Substitutions in a nanobody against phosphoribosyl-ATP pyrophosphatase

The target was phosphoribosyl-ATP pyrophosphatase from Gammaproteobacteria: MQDTSSQSSSSQPSSSQPTSAEQSILDALAEVLRQRRHAAPEDSYVAALHHKGLNKILEKVGEEATETLLAAKDAEHGTETQRHALVAETADLWFHSLVMLSHLNMDHQPVLDELARRFGISGHVEKSARSQ

The starting binder was a nanobody, numbered here sequentially rather than by an antibody scheme: QVQLVETGGGSVQAGDSLTLSCAASERLSFLSVLGWYRQVPGKEREPVAALAYYSGSTNYADSVEGRFTISRDNAKNTMYLRMSSLKPEDTAVYYCAAKSLDNYNRDFNYWGQGTQVTVSS

Structure prediction before any mutation:
Amino acid sequence: MQDTSSQSSSSQPSSSQPTSAEQSILDALAEVLRQRRHAAPEDSYVAALHHKGLNKILEKVGEEATETLLAAKDAEHGTETQRHALVAETADLWFHSLVMLSHLNMDHQPVLDELARRFGISGHVEKSARSQ
Amino acid sequence: QVQLVETGGGSVQAGDSLTLSCAASERLSFLSVLGWYRQVPGKEREPVAALAYYSGSTNYADSVEGRFTISRDNAKNTMYLRMSSLKPEDTAVYYCAAKSLDNYNRDFNYWGQGTQVTVSS
């Protein structure tokens, strides 16, 4: 028996949860979506969508948006199952929106940057940066 | 296309421990769920353990809870199944499986070829 478990400085929490070094799910998803743009359509759902073209992708986005709205109405005074369904439909909408962006050579980052600019932690973030 | 390759199977005695490994050809962070299944000849594959990569949640079949542990090593792109207190009824071919992030609408879409575990009494 051997063990070297170095352990544990005592200041560490007992939780060994994901550290900040792990890749975020949005970053990982964006990278996978980029890799699948050129994959064979028979090997990847995402590649098949790209092969069918932008109009098909937009059709999926619209379908998921509608399903999300219907699920939200169901969840307003609904059960926990209906609330879970809303989460699932919202995830489907986000997924296909990211496929749309990927088809147009973008990922999630410009969207996050736009949200950050609108809700900027400093209230004067972009007021004067225009003249360049 | 993700390839998964299991190693670590073999024959052991009841009560022994054994660790299975599954090496993936892509980073594990591109996989939303990692799992182990097993199959006894003549029966359907059954789930053994699963790990949701981003939440860290694990789920185990009732028959192995408390005895088996699924884990991963991101630097090696490898997941593991540590099996302790093995019983003859754990004898089966064990398969690793994964679901990629871009295959959101489907269940597990990548499977290894299987490794045999035999537990003698």
């Amino acid at each position: 028996m051997q063990d070297t478990s170095s352990q544990s400085s005592s200041s560490q929490p007992s939780s060994s949860q994901p550290t900040s070094a792990e890749q975020s799910i949005l970053d990982a998803l964006a990278e996978v979506l980029r890799q699948r743009r050129h994959a064979a359509p028979e090997d990847s759902y995402v590649a098949a969508l790209h092969h069918k073209g932008l109009n098909k992708i937009l059709e999926k986005v619209g379908e998921e948006a509608t399903e999300t709205l219907l699920a939200a109405k169901d969840a307003e005074h609904g059960t926990e199952t209906q609330r879970h369904a809303l989460v699932a439909e919202t995830a489907d909408l986000w997924f296909h929106s990211l496929v749309m962006l990927s088809h147009l050579n973008m990922d999630h980052q410009p969207v996050l940057d736009e949200l950050a600019r609108r809700f900027g932690i400093s209230g004067h973030v972009e007021k004067s940066a225009r003249s360049q | 296309q993700v390839q998964l390759v299991e190693t670590g199977g073999g024959s052991v005695q009841a009560g022994d421990s054994l660790t299975l490994s599954c090496a993936a050809s892509e980073r594990l962070s591109f996989l939303s769920v990692l799992g182990w299944y097993r199959q006894v000849p003549g029966k359907e594959r059954e789930p053994v353990a699963a790990l949701a990569y981003y939440s860290g949640s694990t789920n185990y079949a009732d028959s192995v809870e408390g005895r088996f542990t699924i884990s991963r090593d991101n630097a090696k792109n490898t997941m593991y199944l540590r099996m302790s207190s093995l019983k003859p009824e754990d004898t089966a071919v064990y398969y690793c499986a994964a679901k990629s992030l871009d295959n959101y609408n489907r269940d597990f879409n990548y499977w290894g070829q299987g490794t045999q575990v035999t537990v003698s009494s």

The site was mostly helical. Target I25, A28, L29 and V32 formed a hydrophobic strip, bordered by charged E31 and R36, with F95 contributed from further along the chain. The binder met the strip with F30 in CDR1, Y54 in CDR2, and L101 and D102 in CDR3, while its Y104 reached target D92 and F95. Binder R27, R72 and D102 formed salt bridges with target E31, E22 and R36, respectively.

All structures and outcomes were computed, so each verdict came from a prediction and none from an assay. Each variant was built on the baseline, the best design up to that point, and compared with it.

Variant 1. F30L+Y54W was classed as affinity-enhancing in the prediction. In CDR1, leucine kept phenylalanine's contacts with target A28, E31 and V32. In CDR2, tyrosine had touched target I25, whereas the larger tryptophan also covered E22, S24 and A28. The pose shifted, and binder E26 gained a hydrogen bond to target Q35 while approaching the like-charged E31. Broader packing at position 54 plausibly helped, although neither substitution was tested alone. This became the baseline.

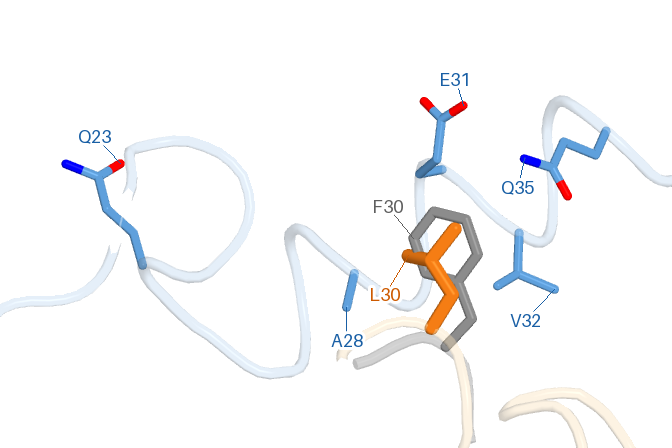
F30L near target A28, E31 and V32, with the old side chain gray, the new one orange and target residues blue. The close-ups each come from a single predicted structure, whose polar contacts are dashed; the discussion ignores those that don't recur across predictions.

Variant 2. L101Y+D102I+Y104E was predicted to engage the target far less strongly than the baseline. No reliable pose emerged, so only the former contacts could be interpreted. In CDR3, L101 had lain on target I25, A28 and L29, D102 had paired with R36, and Y104 had packed against Y45, F95 and H96 while hydrogen-bonding to D92. The substitutions removed the salt bridge's acid and may have put a repelling charge beside target D92.

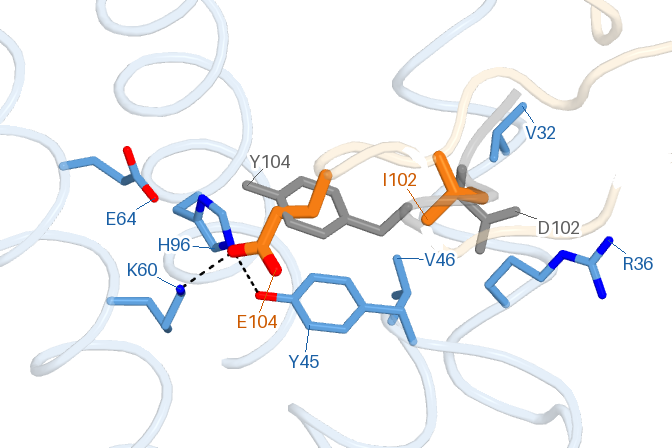
D102I and Y104E, with target V32, R36, Y45 and H96.

Variant 3. With S29N+L30N, modelled binding dropped sharply, and the binder could not be placed with confidence. Binder S29 had rested against target E22, and L30 against A28, E31 and V32. Asparagine is about the size of leucine, but its amide needs hydrogen-bond partners, which alanine and valine side chains cannot offer. That mismatch may have contributed.

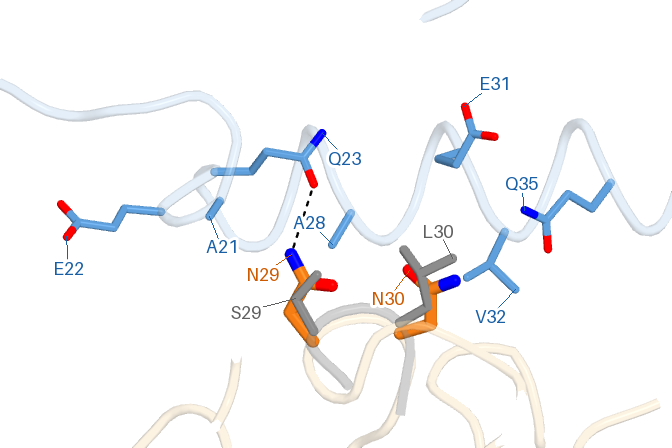
L30N and S29N, with target E22, A28, E31 and V32.

Variant 4. With L30E+Y53H, the predicted complex seemed much more loosely bound, and its geometry was uncertain. Glutamate at position 30 would have brought a negative charge onto hydrophobic surface and next to target E31. In CDR2, the shorter histidine might also have missed the hydrogen bond that Y53 made to target E22.

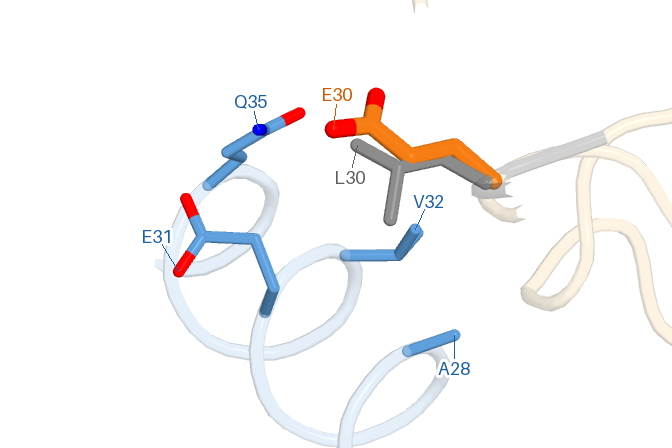
L30E, with target A28, E31, V32 and Q35.

Variant 5. R27K+S29I was a weaker predicted binder than the baseline. Binder R27 had only grazed target E31, and lysine found no lasting contact. Position 29 moved from target E22 to Q23, so the added hydrophobic bulk still met a polar residue. As the pose shifted, binder E26 left target E31 and lost its hydrogen bond to Q35, which may have been part of the cost.

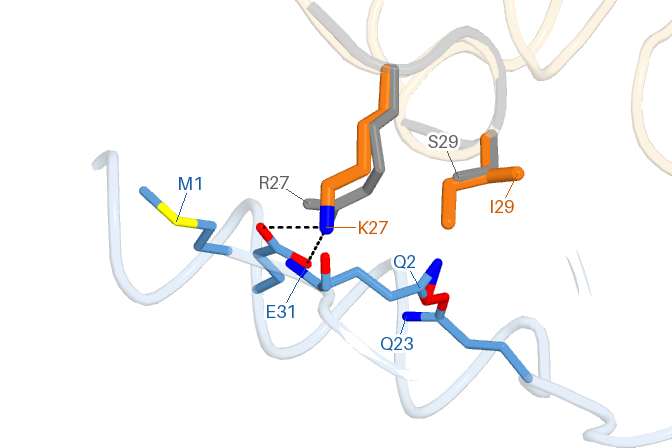
S29I and R27K near target Q23 and E31, with the old binder laid onto the new pose.

Variant 6. R27I+W54F was evaluated, and the computed call was strongly unfavorable. There was no dependable pose. Isoleucine removed a positive charge near target E31, and phenylalanine offered less surface than the tryptophan that had spanned target E22, S24, I25 and A28. Since R27 had made so little contact, the smaller ring was a reasonable suspect, though an unproven one.

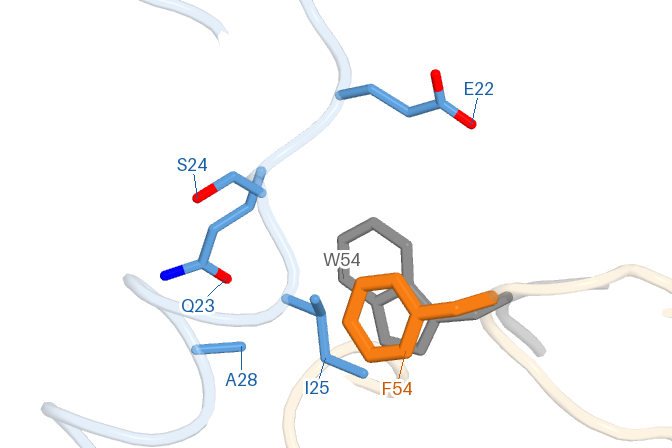
W54F, with target E22, S24, I25 and A28.

Variant 7. S29R+S100I+D102N was classed as strongly affinity-reducing in the prediction. The binder's position was left unresolved. Previously, S29 had touched target E22, S100 had brushed R36, and D102 had bridged to R36 while lying against V32, V46 and F95. Asparagine preserves aspartate's shape without its charge, so losing that attraction might have mattered. Added bulk at position 29 or 100 could also have interfered.

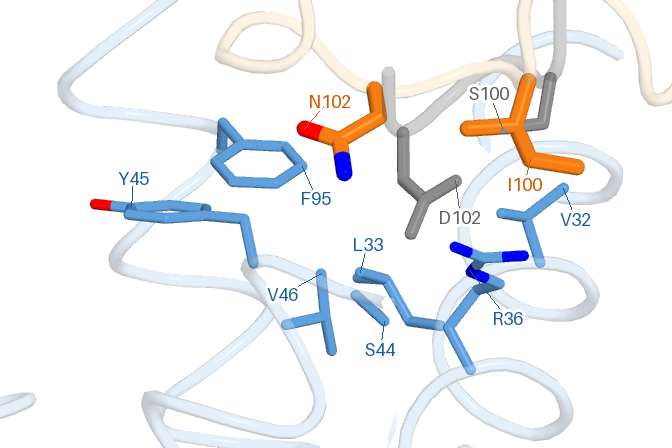
D102N and S100I, with target V32, R36, V46 and F95.

Variant 8. L30F+D102E was predicted to engage the target less strongly than the baseline. Both residues kept their partners: binder F30 lay on target A28, E31 and V32, and E102 retained its packing and the salt bridge to R36. However, the pose shifted, breaking the hydrogen bonds from binder E26 to target Q35 and from binder Y110 to target R36. The larger side chains perhaps preserved local contacts at their neighbors' expense.

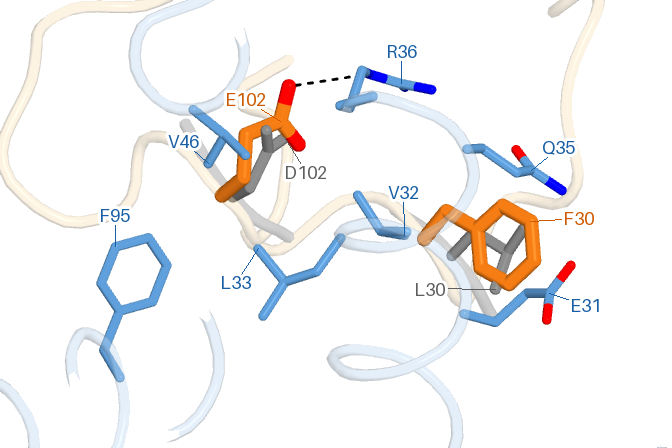
D102E and L30F, with target E31, V32, R36 and F95.

Variant 9. With R27Y+W54F, modelled binding fell steeply, leaving no trustworthy pose. As in variant 6, the binder gave up both the arginine near target E31 and the broad indole ring over S24, I25 and A28. Similar results with aliphatic and aromatic residues at position 27 suggested a shared cause, but could not distinguish the lost charge from the smaller ring.

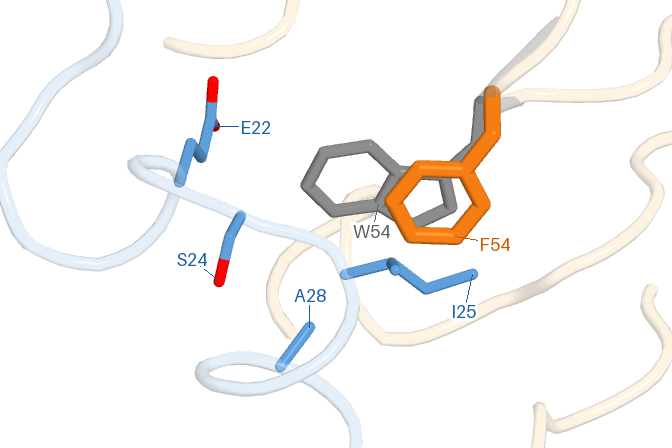
W54F near target S24, I25 and A28, with the variant laid onto the earlier design's pose.

Variant 10. With L30I+D102L, the predicted complex seemed far more loosely bound, and no arrangement was convincing. Isoleucine branches closer to the backbone than leucine and may have fitted target A28 and V32 poorly. Leucine at position 102 might have seemed suited to target V32, V46 and F95, but it could not replace aspartate's pairing with R36.

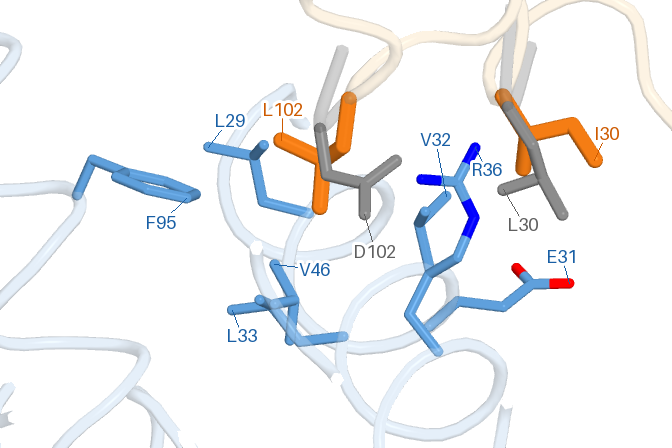
D102L and L30I, with target V32, R36, V46 and F95.

Variant 11. V33A+W54F+Y104F was a weaker predicted binder than the baseline. Binder position 33, in CDR1, had no persistent target contact before or after. In the shifted pose, F54 kept target S24 and I25 but lost E22 and A28, supporting the idea that ring size mattered. Binder F104 only skimmed target D92, without tyrosine's hydrogen bond or its packing on Y45, F95 and H96. Binder E26 also left target E31 and Q35.

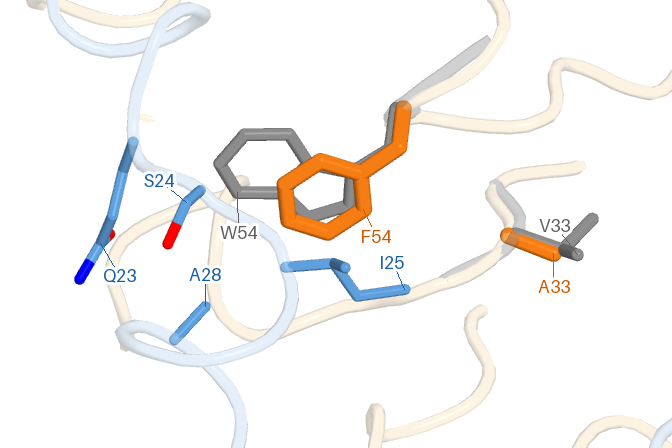
W54F and V33A, with target S24, I25 and A28 and the old binder laid onto the new pose.

Variant 12. S100W+Y104F+N109T was evaluated, and the computed call was favorable. Where serine had scarcely reached target R36, W100 packed against both V32 and R36; an indole suits valine as well as arginine's long side chain. This time F104 kept target Y45, D92, F95 and H96, even without the hydrogen bond. Position 109 made no regular contact as either residue.

The pose shifted, bringing binder D102 against target L33, though without its R36 salt bridge. Binder D107 gained packing on target S44 and a hydrogen bond to the Y45 backbone. Meanwhile, binder L101 left target I25, and binder E26 lost its Q35 bond and its proximity to E31. The extra CDR3 contacts probably outweighed the losses, although no substitution could be credited individually. This became the baseline.

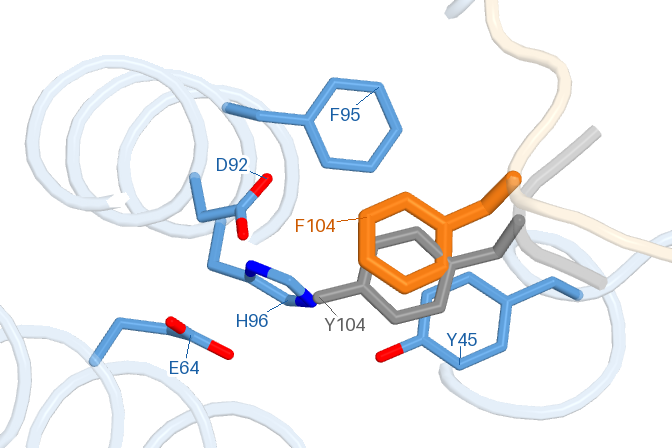
Y104F, with target Y45, D92, F95 and H96.

Variant 13. R27N+L101I+F104V was classed as strongly affinity-reducing in the prediction. It gave no credible pose. In this baseline, binder R27 formed a salt bridge with target E31, which asparagine could not reproduce. Isoleucine altered the shape presented to target A28 and L29, and valine was probably too short to replace the ring lying against target Y45, F95 and H96.

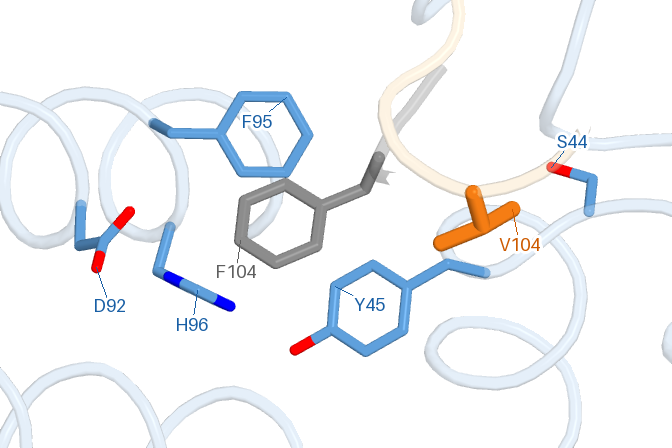
F104V, with target Y45, D92, F95 and H96.

Variant 14. L30F+W54Y was predicted to engage the target far less strongly than the baseline, with no well-defined pose. It reversed variant 1, replacing the leucine on target A28, E31 and V32 and the tryptophan on S24, I25 and A28. The result supported L30 and W54 as a pair, which appeared to remain important after CDR3 had changed.

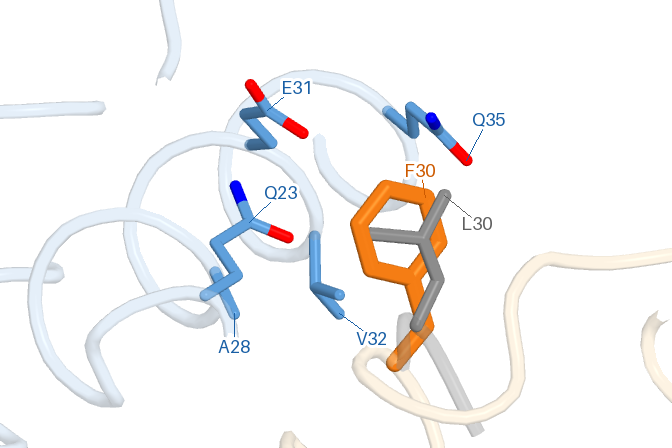
L30F, with target A28, E31 and V32.

Variant 15. With S29I+D102T+Y110K, modelled binding dropped sharply, and the placement was unreliable. Binder S29 and Y110 had only lightly touched target A28 and R36, respectively, whereas D102 had nestled among V32, L33, R36, V46 and F95. With no salt bridge there to lose, threonine's branched shape may have been a problem. Exchanging an acid for a neutral residue and adding a lysine near target R36 could also have caused repulsion.

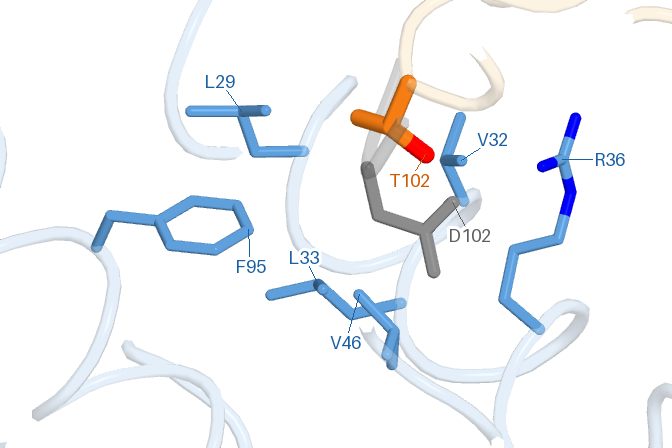
D102T, with target V32, L33, R36, V46 and F95.

Variant 16. With A52S+N103S, the predicted complex seemed more tightly bound. Neither position, in CDR2 and CDR3 respectively, touched the target consistently before or after. The pose shifted so that binder D107 packed on target Y45, while binder R27 lost its salt bridge to target E31. These contacts did not clearly explain the gain, which may have come indirectly from loop shape. This became the baseline.

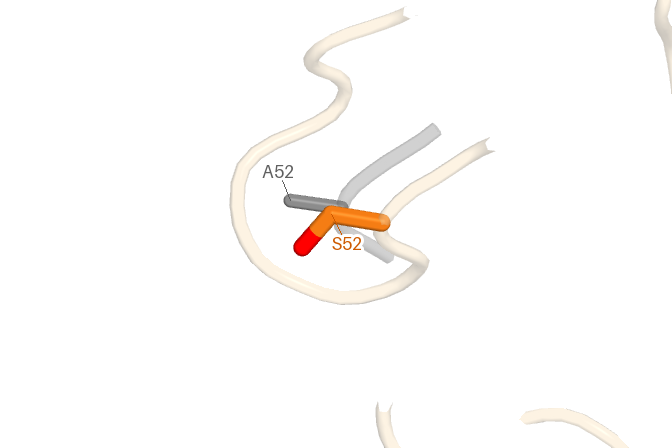
A52S, with no target residue close enough to be drawn.

Variant 17. E26N+W54L was a much weaker predicted binder than the baseline, and its pose could not be trusted. Binder E26, in CDR1, had been only marginally in touch with target Q35, whereas W54 had covered S24, I25 and A28. Leucine kept the hydrophobic character but lacked the broad, flat ring, making lost coverage the likelier explanation.

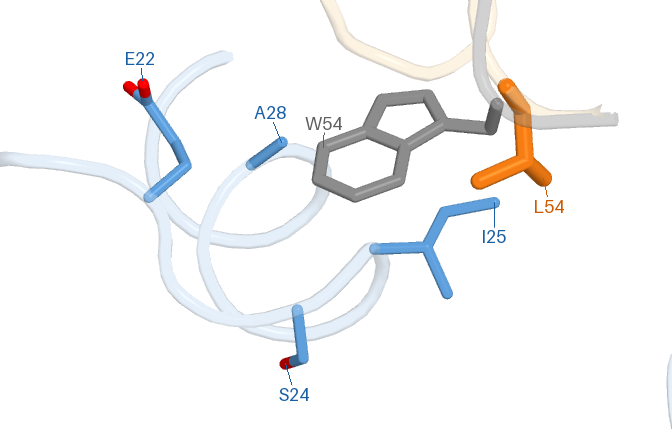
W54L near target S24, I25 and A28, with the variant laid onto the earlier design's pose.

The best design overall was variant 16, carrying F30L+A52S+Y54W+S100W+N103S+Y104F+N109T. Its interface was modelled with confidence, and it was predicted to bind far better than the start: QVQLVETGGGSVQAGDSLTLSCAASERLSLLSVLGWYRQVPGKEREPVAALSYWSGSTNYADSVEGRFTISRDNAKNTMYLRMSSLKPEDTAVYYCAAKWLDSFNRDFTYWGQGTQVTVSS

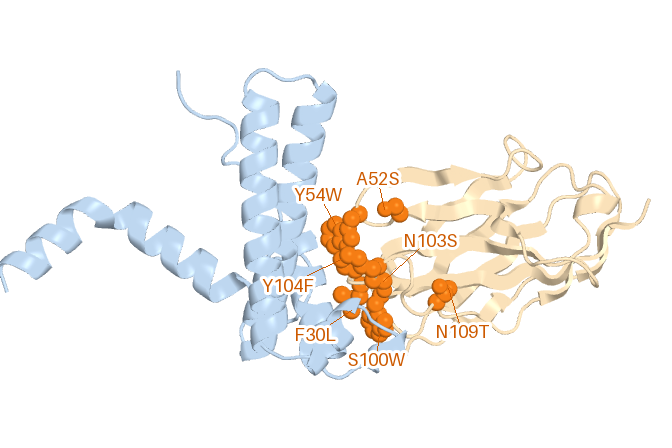
The whole final complex, with the target pale blue, the binder pale orange and side chains that differ from the start as orange spheres.

The predictions favored a binder that covered the target's hydrophobic strip with well-fitted side chains. These were tryptophan at binder position 54 over target S24, I25 and A28; leucine at 30 on A28, E31 and V32; leucine at 101 on A28, L29 and V32; and tryptophan at 100 against V32 and R36. Beside the strip, they favored a compact aspartate at 102 among target V32, L33, V46 and F95, and an aromatic ring at 104 against Y45 and F95. At the edge, binder D107 hydrogen-bonded to the target Y45 backbone, and binder F108 made a backbone-to-backbone hydrogen bond with target D43. The final interface depended on none of the starting salt bridges.

The predictions disfavored variants with a smaller residue at binder position 54, a polar, charged, beta-branched or aromatic residue at 30, a non-aromatic residue at 104, or any tested replacement at 29, 101 or 102. Because substitutions always came in groups, each of these preferences remained an inference from combinations.